The target was an antibiotic biosynthesis monooxygenase from Cellvibrionales, possibly a single domain of it: MTTVVSARFKLHQDSWEDYLEAARIIIPPTRKEEGCVHYGITLDLIEDHVIWITEEWESEEHLMTHLGTSHVSDFLQKASGFQILDAEVKKYTVSEVGTIDV

The starting design was an 85-residue minibinder: GDEEEEEEYLKNQLKVQIFLFEFLLRMYIFYVAKLKAMAKKAKKKKKGKDKGKSDEKALKNIKKVIKILKKILKNLFKRLIKLLQ

Modelled complex:
């Protein structure tokens, strides 16, 4: 069953640039993973030093496999020094995916 | 007022640290279980004689993840103790 993740993190300004560099490194190999439909890290247009992570996986198993990859462990090693000021992570189990017909 | 805003800020800081600790602790438990399962499979494959470099790299990566998570969890636990004092 399709699994979607929506996460919001606010970073201390001292961690911001290190986060952006780490994000640039983790994104390409994540997008190449089997079952990765979408993986994106975006900046909030209004609130400084806030990012949103949007992920779509063909299954929860694909998400769990992703969490065990070397590129995730490398990110976690770098992230051990990040000052995270706010964090929210939500997982959605999706029963149906459709298009908006306008 | 100001007193309610400061209390809400401190409550949110505690919430963030608890969330990170719980999330990373669940990841740690998951990876320890995965390492045990991979070691069991590797032991069976050694009896069948063919073990690729990718299996050894995967085991090395999982061990690295466990080490990193343990360090992060120790630091978060110390921070949680300070916030509660």
């Amino acid at each position: 069953m399709t699994t979607v993740v929506s996460a919001r993190f606010k970073l201390h300004q001292d961690s911001w640039e290190d986060y952006l560099e780490a994000a640039r490194i983790i994104i390409p190999p994540t997008r190449k993973e089997e079952g990765c439909v979408h993986y994106g890290i975006t900046l909030d247009l209004i609130e400084d030093h806030v990012i949103w992570i949007t992920e779509e996986w063909e299954s929860e198993e694909h998400l769990m496999t992703h969490l065990g990859t070397s590129h995730v462990s490398d990110f976690l090693q770098k992230a051990s020094g990040f000052q995270i000021l706010d964090a929210e992570v939500k997982k959605y189990t999706v029963s149906e995916v459709g298009t908006i017909d306008v | 007022g100001d007193e309610e805003e400061e209390e809400e800020y401190l409550k949110n800081q505690l919430k963030v640290q608890i969330f990170l600790f719980e999330f990373l602790l669940r990841m740690y438990i998951f990876y320890v279980a995965k390492l045990k399962a991979m070691a069991k499979k590797a032991k069976k494959k050694k009896k069948g004689k063919d073990k690729g470099k990718s299996d050894e790299k995967a085991l090395k990566n999982i061990k690295k993840v466990i080490k990193i998570l343990k360090k992060i969890l120790k630091n978060l636990f110390k921070r949680l103790i300070k916030l509660l004092q």

The site combined a helical surface with a stretch of strand. The binder's first helix lay against target Ile84, Asp86, Ala87 and Val89 on the strand and reached target Met64, Leu67 and Gly68 in the helical part. Its second helix met the target between Ser73 and Ser80. All structures and binding outcomes here were computed, not measured. Each trial made one or more swaps in the best binder so far, called the reference.

## Trial 1: Gln17, Phe30 and Ile68

The binder received glycine in place of Gln17, methionine in place of Phe30 and phenylalanine in place of Ile68. Gln17 had grazed target Ile84, Phe30 had rested on target Met64, and Ile68 had sat against target Ser73, Leu76 and Gln77. Once these swaps were made, the binder was predicted to grip more loosely than the reference. It had no reliable pose, and no single swap could be blamed.

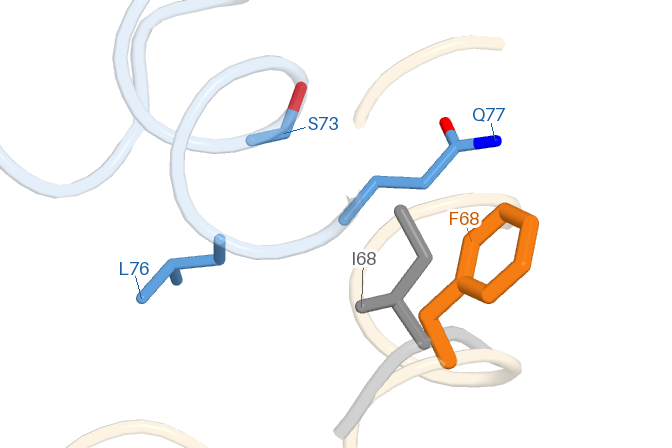
Phenylalanine in place of binder Ile68 near target Ser73, Leu76 and Gln77, with the old side chain gray, the new one orange and target residues blue. The close-ups each come from a single predicted structure, whose polar contacts are dashed; only those that persist from model to model count as bonds in the text.

## Trial 2: Leu20

Isoleucine went in place of Leu20, which had leaned on target Ile84. For this swap, predicted binding was lower. The variant could not be placed with confidence. Isoleucine is as hydrophobic as leucine but branches closer to the backbone, so shape may have mattered here.

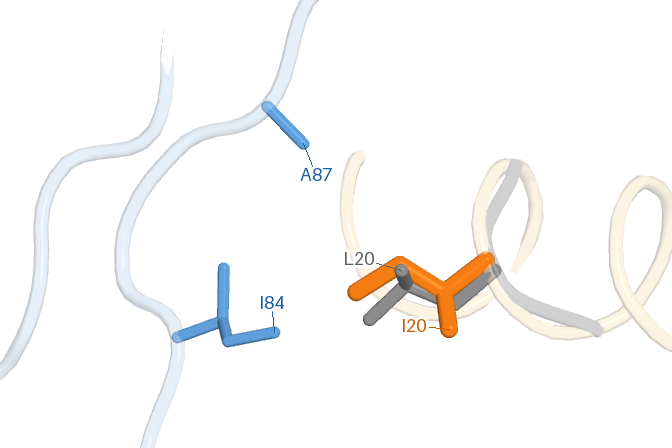
Isoleucine in place of binder Leu20, with target Ile84 and Ala87.

## Trial 3: Val16

Leucine went in place of Val16, which had lain against target Ile84 and Asp86. This binder was a weaker predicted hit than the reference. Its position on the target was uncertain, but leucine's wider, forked end may have fitted poorly against the strand in the starting arrangement.

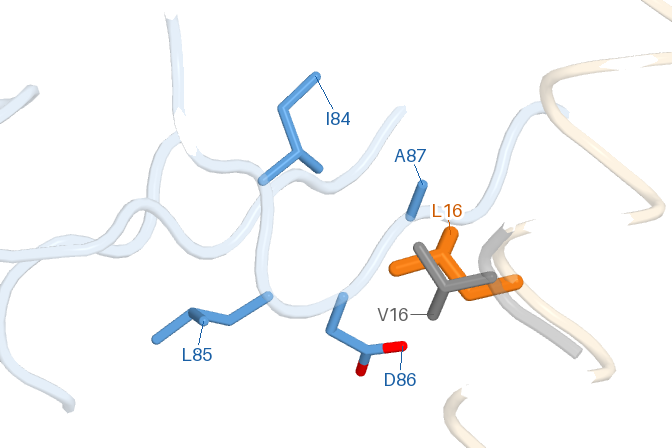
Leucine in place of binder Val16, overlaid on the earlier pose, with target Ile84, Leu85, Asp86 and Ala87.

## Trial 4: Val65

The second helix took tyrosine in place of Val65, which had only brushed target Ser73. With tyrosine there, the target was predicted to be engaged less well than by the reference. No dependable pose emerged. Possibly this marginal position lacked room for an aromatic ring.

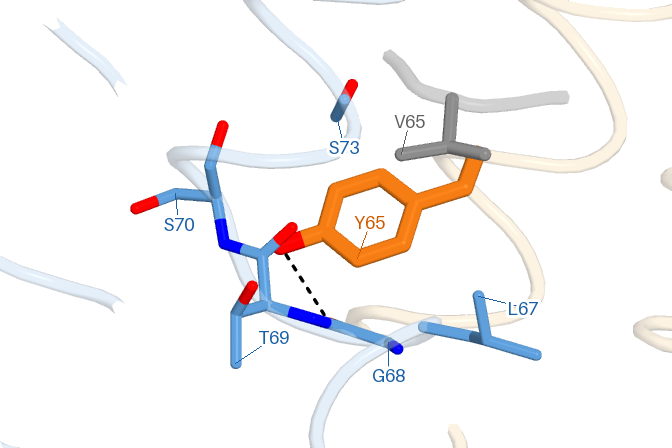
Tyrosine in place of binder Val65, with target Leu67, Gly68, Thr69, Ser70 and Ser73.

## Trial 5: Asn61

Methionine went in place of Asn61, a polar second-helix residue in faint contact with target Ser70. Predicted affinity for the variant went down. The modelled complex was too uncertain for contacts to explain why.

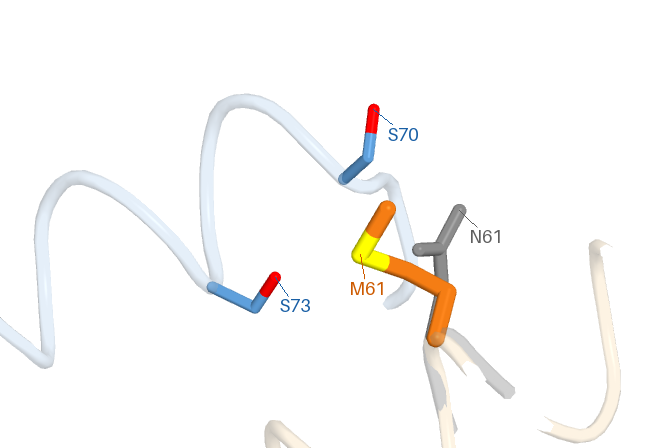
Methionine in place of binder Asn61, overlaid on the earlier pose, with target Ser70 and Ser73.

## Trial 6: Leu20, Leu69 and Ile72

This trial put methionine in place of Leu20, tyrosine in place of Leu69 and arginine in place of Ile72. Leu20 had contacted target Ile84, Leu69 had skimmed target Leu76, and Ile72 had rested on target Leu76 and Ser80. The binder carrying all three underperformed the reference in predicted binding and had no trustworthy pose. A charge beside the target's nonpolar Leu76 could have been costly, although the arginine was never tested alone.

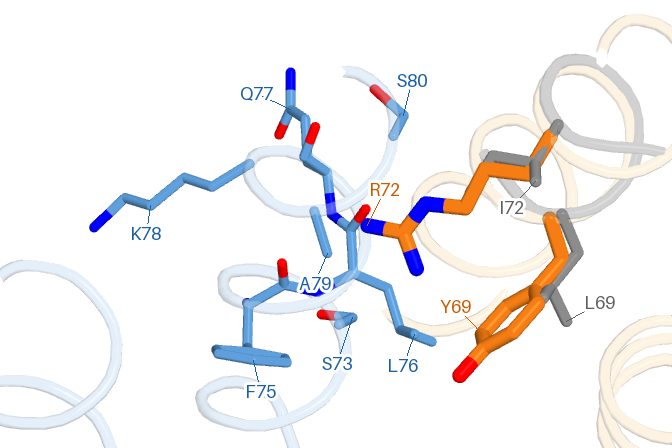
Arginine in place of binder Ile72 and tyrosine in place of Leu69, overlaid on the earlier pose, with target residues including Leu76 and Ser80.

## Trial 7: Ile72

Phenylalanine went in place of Ile72, the binder's contact with target Leu76 and Ser80. Once the swap was made, the binder was expected to grip about as tightly as the reference. The ring lay on target Ala79 and Ser80, apparently trading one nonpolar contact for another of similar worth. The starting design remained the reference.

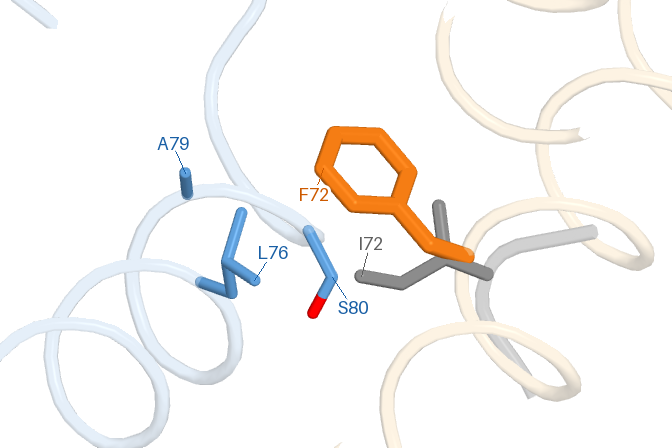
Phenylalanine in place of binder Ile72, with target Leu76, Ala79 and Ser80.

## Trial 8: Phe30

The first helix took glycine in place of Phe30, whose ring had rested on target Met64. For this swap, predicted binding was far higher, and the variant became the reference.

Gly30 made no steady target contact, but the pose shifted. Binder Tyr9 now met target His12, binder Gln13 met target Gln83, and binder Gln17 hydrogen-bonded to the backbone of target Ser80. Binder Phe19 left target Ala87 and Val89. Glycine usually destabilizes a helix, so the likely benefit was that removing the ring let the whole helix settle differently. Trial 1 had also removed the ring, but left a sizeable methionine there and changed binder Gln17 and Ile68 too.

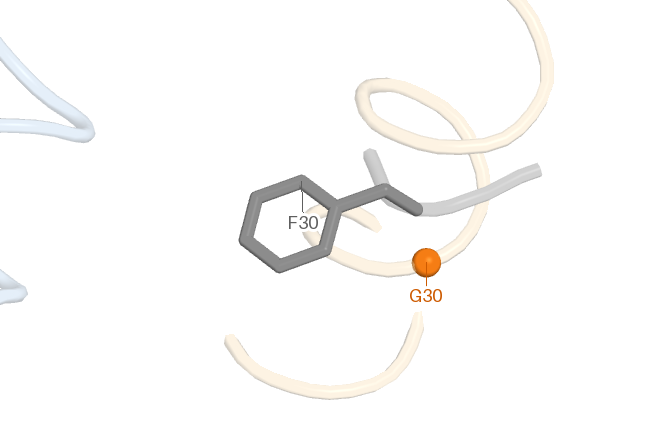
Glycine in place of binder Phe30, with the old binder overlaid on the new pose and no target residue near enough to draw.

## Trial 9: Phe21

Valine went in place of Phe21, which in the new pose covered target Ala79 and Ser80. This binder was a far weaker predicted hit than the reference. Val21 made no lasting contact with the target. Those two target residues have small side chains, and reaching them probably took a large one from the binder.

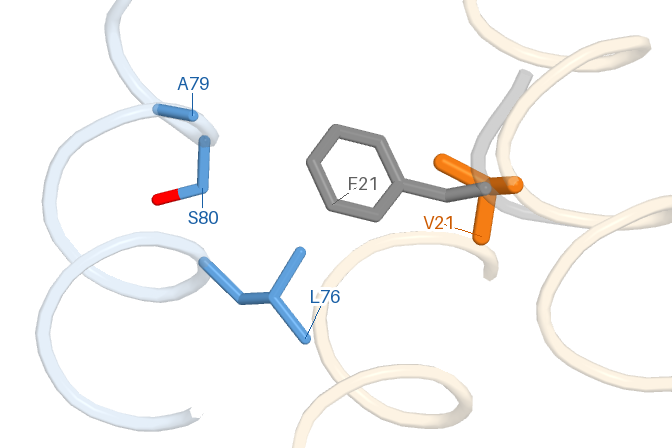
Valine in place of binder Phe21, with target Leu76, Ala79 and Ser80.

## Trial 10: Gln17, Lys34 and Leu76

The binder received leucine in place of Gln17, arginine in place of Lys34 and histidine in place of its own Leu76. Gln17 had hydrogen-bonded to the backbone of target Ser80 and Phe82. Lys34 had lain against target Glu60 in a salt bridge, near the like charge of target Lys91, and Leu76 had grazed target Ser80.

With these swaps in place, modelled engagement of the target was far worse than for the reference, and no pose was reliable. Leucine's side chain cannot form hydrogen bonds, which offered one plausible cause, though the other swaps may have contributed.

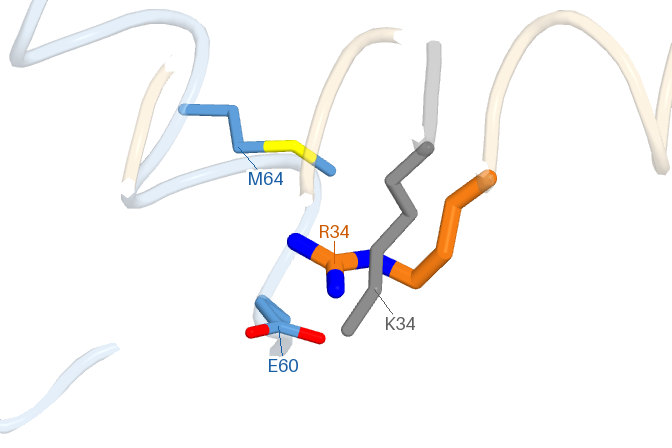
Arginine in place of binder Lys34, overlaid on the earlier pose, with target Glu60 and Met64.

## Trial 11: Ile62

Glutamine went in place of Ile62, which had pressed against target Leu67 from the second helix. Predicted affinity fell sharply. Gln62 hydrogen-bonded to the backbone of target Met64, while binder Tyr31 lost its hydrogen bond to target Glu60 and its packing against target Glu60 and Leu67. A polar group seemed to have disturbed a hydrophobic cluster, at a cost the new bond did not repay.

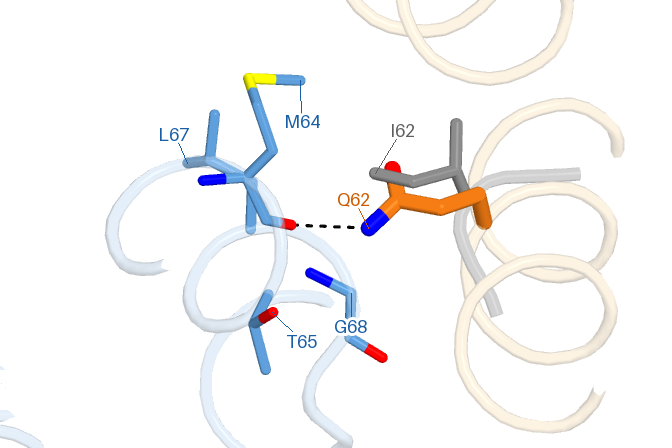
Glutamine in place of binder Ile62, with target Met64, Thr65, Leu67 and Gly68.

## Trial 12: Val16

Threonine went in place of Val16, which now sat on target Ile84, Leu85 and Asp86. The binder carrying it matched the reference in predicted binding, and the swap was not kept. Threonine, similar in shape but more polar, touched the same residues only lightly, suggesting that close packing here mattered little in this pose.

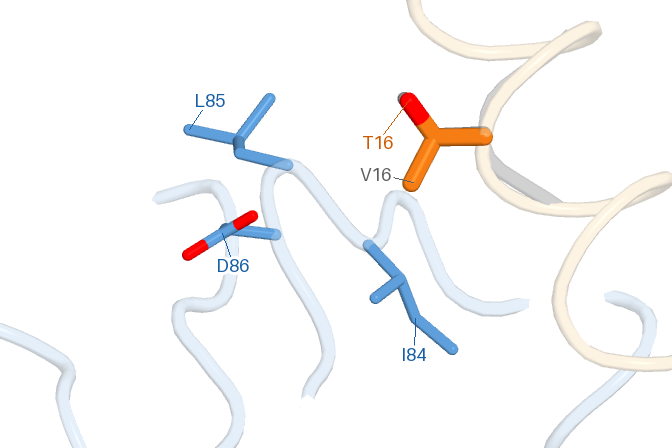
Threonine in place of binder Val16, with target Ile84, Leu85 and Asp86.

## Trial 13: Tyr28, Tyr31 and Leu35

The first helix took glutamate in place of Tyr28, arginine in place of Tyr31 and alanine in place of Leu35. Tyr28 had lain on target Leu67 and hydrogen-bonded to its backbone. Tyr31 had contacted target Glu60, Met64 and Leu67, with hydrogen bonds to target Glu60 and Lys91. Leu35 had rested on target Met64.

Once the swaps were made, the predicted grip was far looser than that of the reference, with no credible pose. Together they probably stripped the nonpolar cover from target Met64 and Leu67, though their separate shares were unknown.

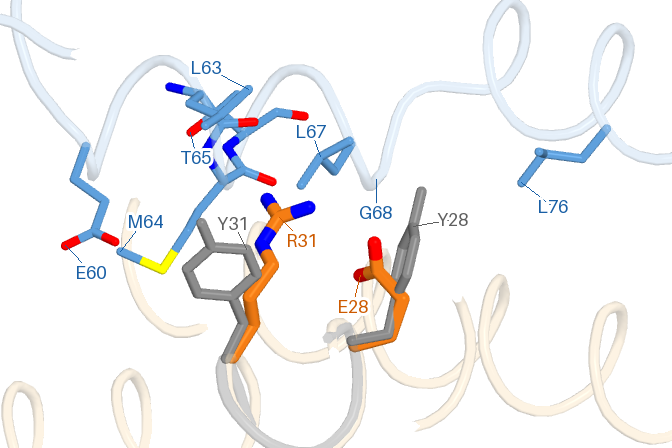
Arginine in place of binder Tyr31 and glutamate in place of Tyr28, overlaid on the earlier pose, with target residues including Glu60, Met64 and Leu67.

## Trial 14: Asp55, Ala58 and Ile62

The second helix took phenylalanine in place of Asp55, methionine in place of Ala58 and leucine in place of Ile62. Of the old residues, only Ile62 had held a steady contact, with target Leu67. For this combination, predicted binding was higher, and all three swaps entered the reference.

Phe55 lay against target Glu61, Met58 reached target Glu61 and Met64, and Leu62 kept the contact with target Leu67. Binder Lys34 lost its packing against target Glu60, and binder Met38 left target Met64. Broader nonpolar coverage may have helped, as may removing a negative charge near target Glu61, but no swap could be credited alone.

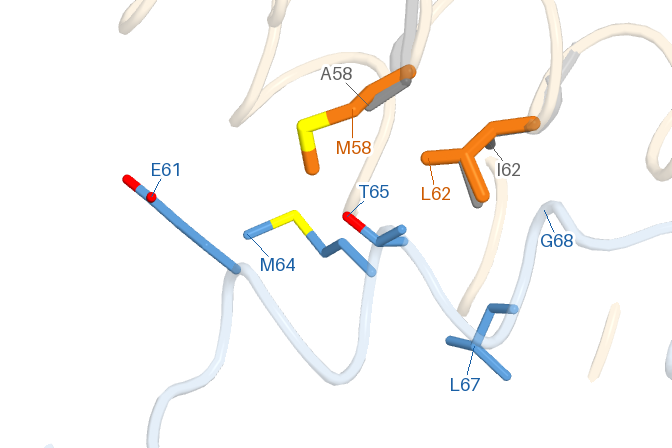
Leucine in place of binder Ile62 and methionine in place of Ala58, with target residues including Glu61, Met64 and Leu67.

## Trial 15: Gln17, Met38 and Glu56

This trial put asparagine in place of Gln17, leucine in place of Met38 and lysine in place of Glu56. Gln17 had bonded to the backbone of target Ser80 and Phe82, Met38 had touched target Glu61, and Glu56 had lacked a steady target partner. The result was a predicted hit comparable to the reference and was not carried forward. Asn17 kept the hydrogen bond to target Phe82, while Leu38 and Lys56 made no stable contact. The shorter amide may have preserved enough of glutamine's role.

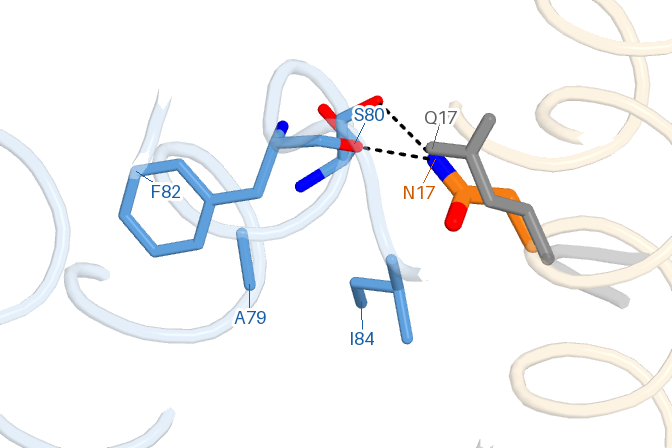
Asparagine in place of binder Gln17, with target Ala79, Ser80, Phe82 and Ile84.

## Trial 16: Val16

Lysine went in place of Val16, which had rested on target Ile84, Leu85 and Asp86. With lysine there, the target was predicted to be engaged about as well as by the reference, which stayed unchanged. Lys16 only brushed target Ile84 and Leu85 and formed no salt bridge with target Asp86. Binder Tyr9 lost target Leu85, and binder Phe23 lost target Val89. These strand contacts appeared dispensable. Leucine's poorer showing in trial 3 may have reflected its shape or the earlier pose.

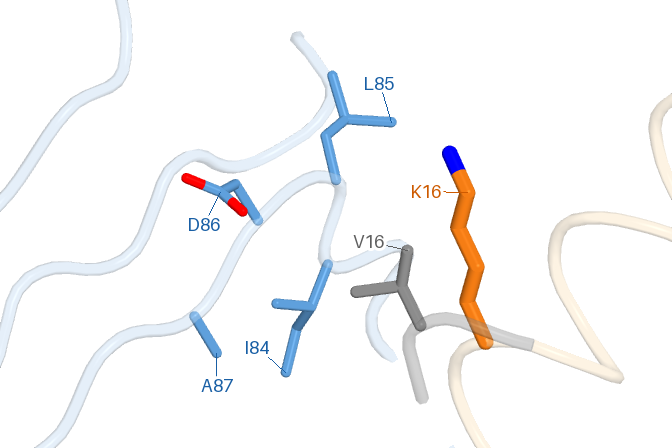
Lysine in place of binder Val16, with target Ile84, Leu85, Asp86 and Ala87.

## Trial 17: Phe21, Ile68 and Arg79

The binder received leucine in place of Phe21, valine in place of Ile68 and tryptophan in place of Arg79. Phe21 had covered target Ala79 and Ser80, Ile68 had met target Gln77, and Arg79 had skimmed target Ser80. The binder carrying these swaps underperformed the reference in predicted binding.

Val68 still met target Gln77, but neither Leu21 nor Trp79 held a steady contact. Binder Leu20 moved from target Phe9 to Ile84, binder Tyr9 gained a hydrogen bond to target His12, and binder Leu69 reached target Leu76. Losing the Phe21 ring was a likely cause, consistent with trial 9, although it was not isolated here.

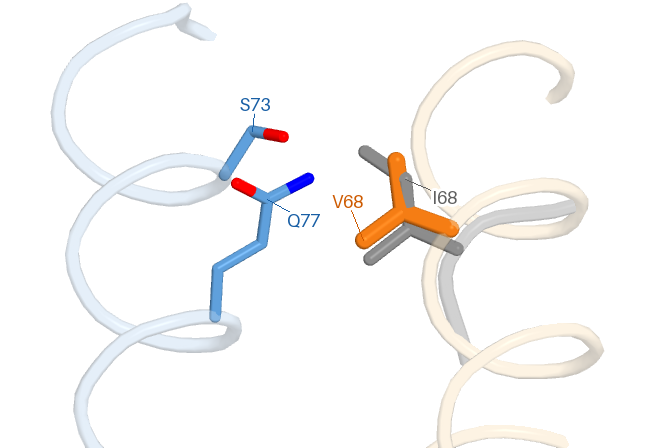
Valine in place of binder Ile68, with target Ser73 and Gln77.

## The resulting design

The best design came from trial 14. It carried glycine in place of Phe30, phenylalanine in place of Asp55, methionine in place of Ala58 and leucine in place of Ile62. Its interface was confidently modelled, and its predicted binding was far better than at the start.

Its sequence was: GDEEEEEEYLKNQLKVQIFLFEFLLRMYIGYVAKLKAMAKKAKKKKKGKDKGKSFEKMLKNLKKVIKILKKILKNLFKRLIKLLQ

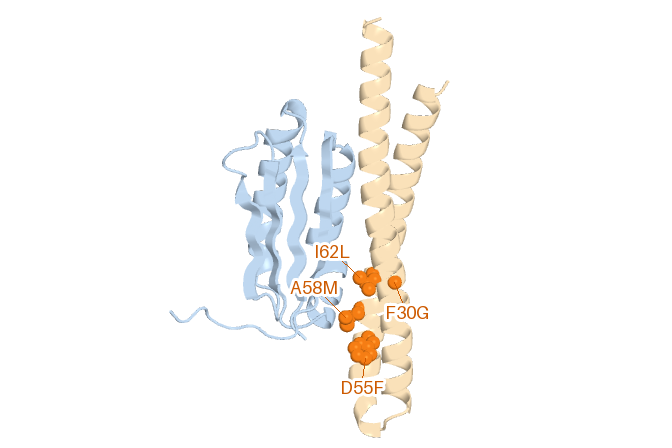
The whole final complex, with the target pale blue, the binder pale orange and side chains that differ from the start as orange spheres.

## What the predictions favored

The predictions favored nonpolar cover over target Met64 and Leu67. Binder Tyr28, Tyr31 and Leu35 supplied it as a group, with the tyrosines adding hydrogen bonds, alongside isoleucine or leucine at binder position 62. Binder Phe55 and Met58 extended that cover toward target Glu61, and binder Lys34 paired with target Glu60. Around target Ser80, the favored binder residues were an aromatic ring at 21 and, less certainly, an amide at 17 able to bond to the target backbone. Glycine at binder position 30 appeared to permit this arrangement.

Binder position 16 tolerated threonine or lysine in the shifted pose, and position 72 tolerated phenylalanine in the starting one. The clearest things to avoid in the binder were a bulky ring at 30, a small side chain at 21, a polar one at 62, and replacing the Tyr28, Tyr31 and Leu35 group with charged or small residues.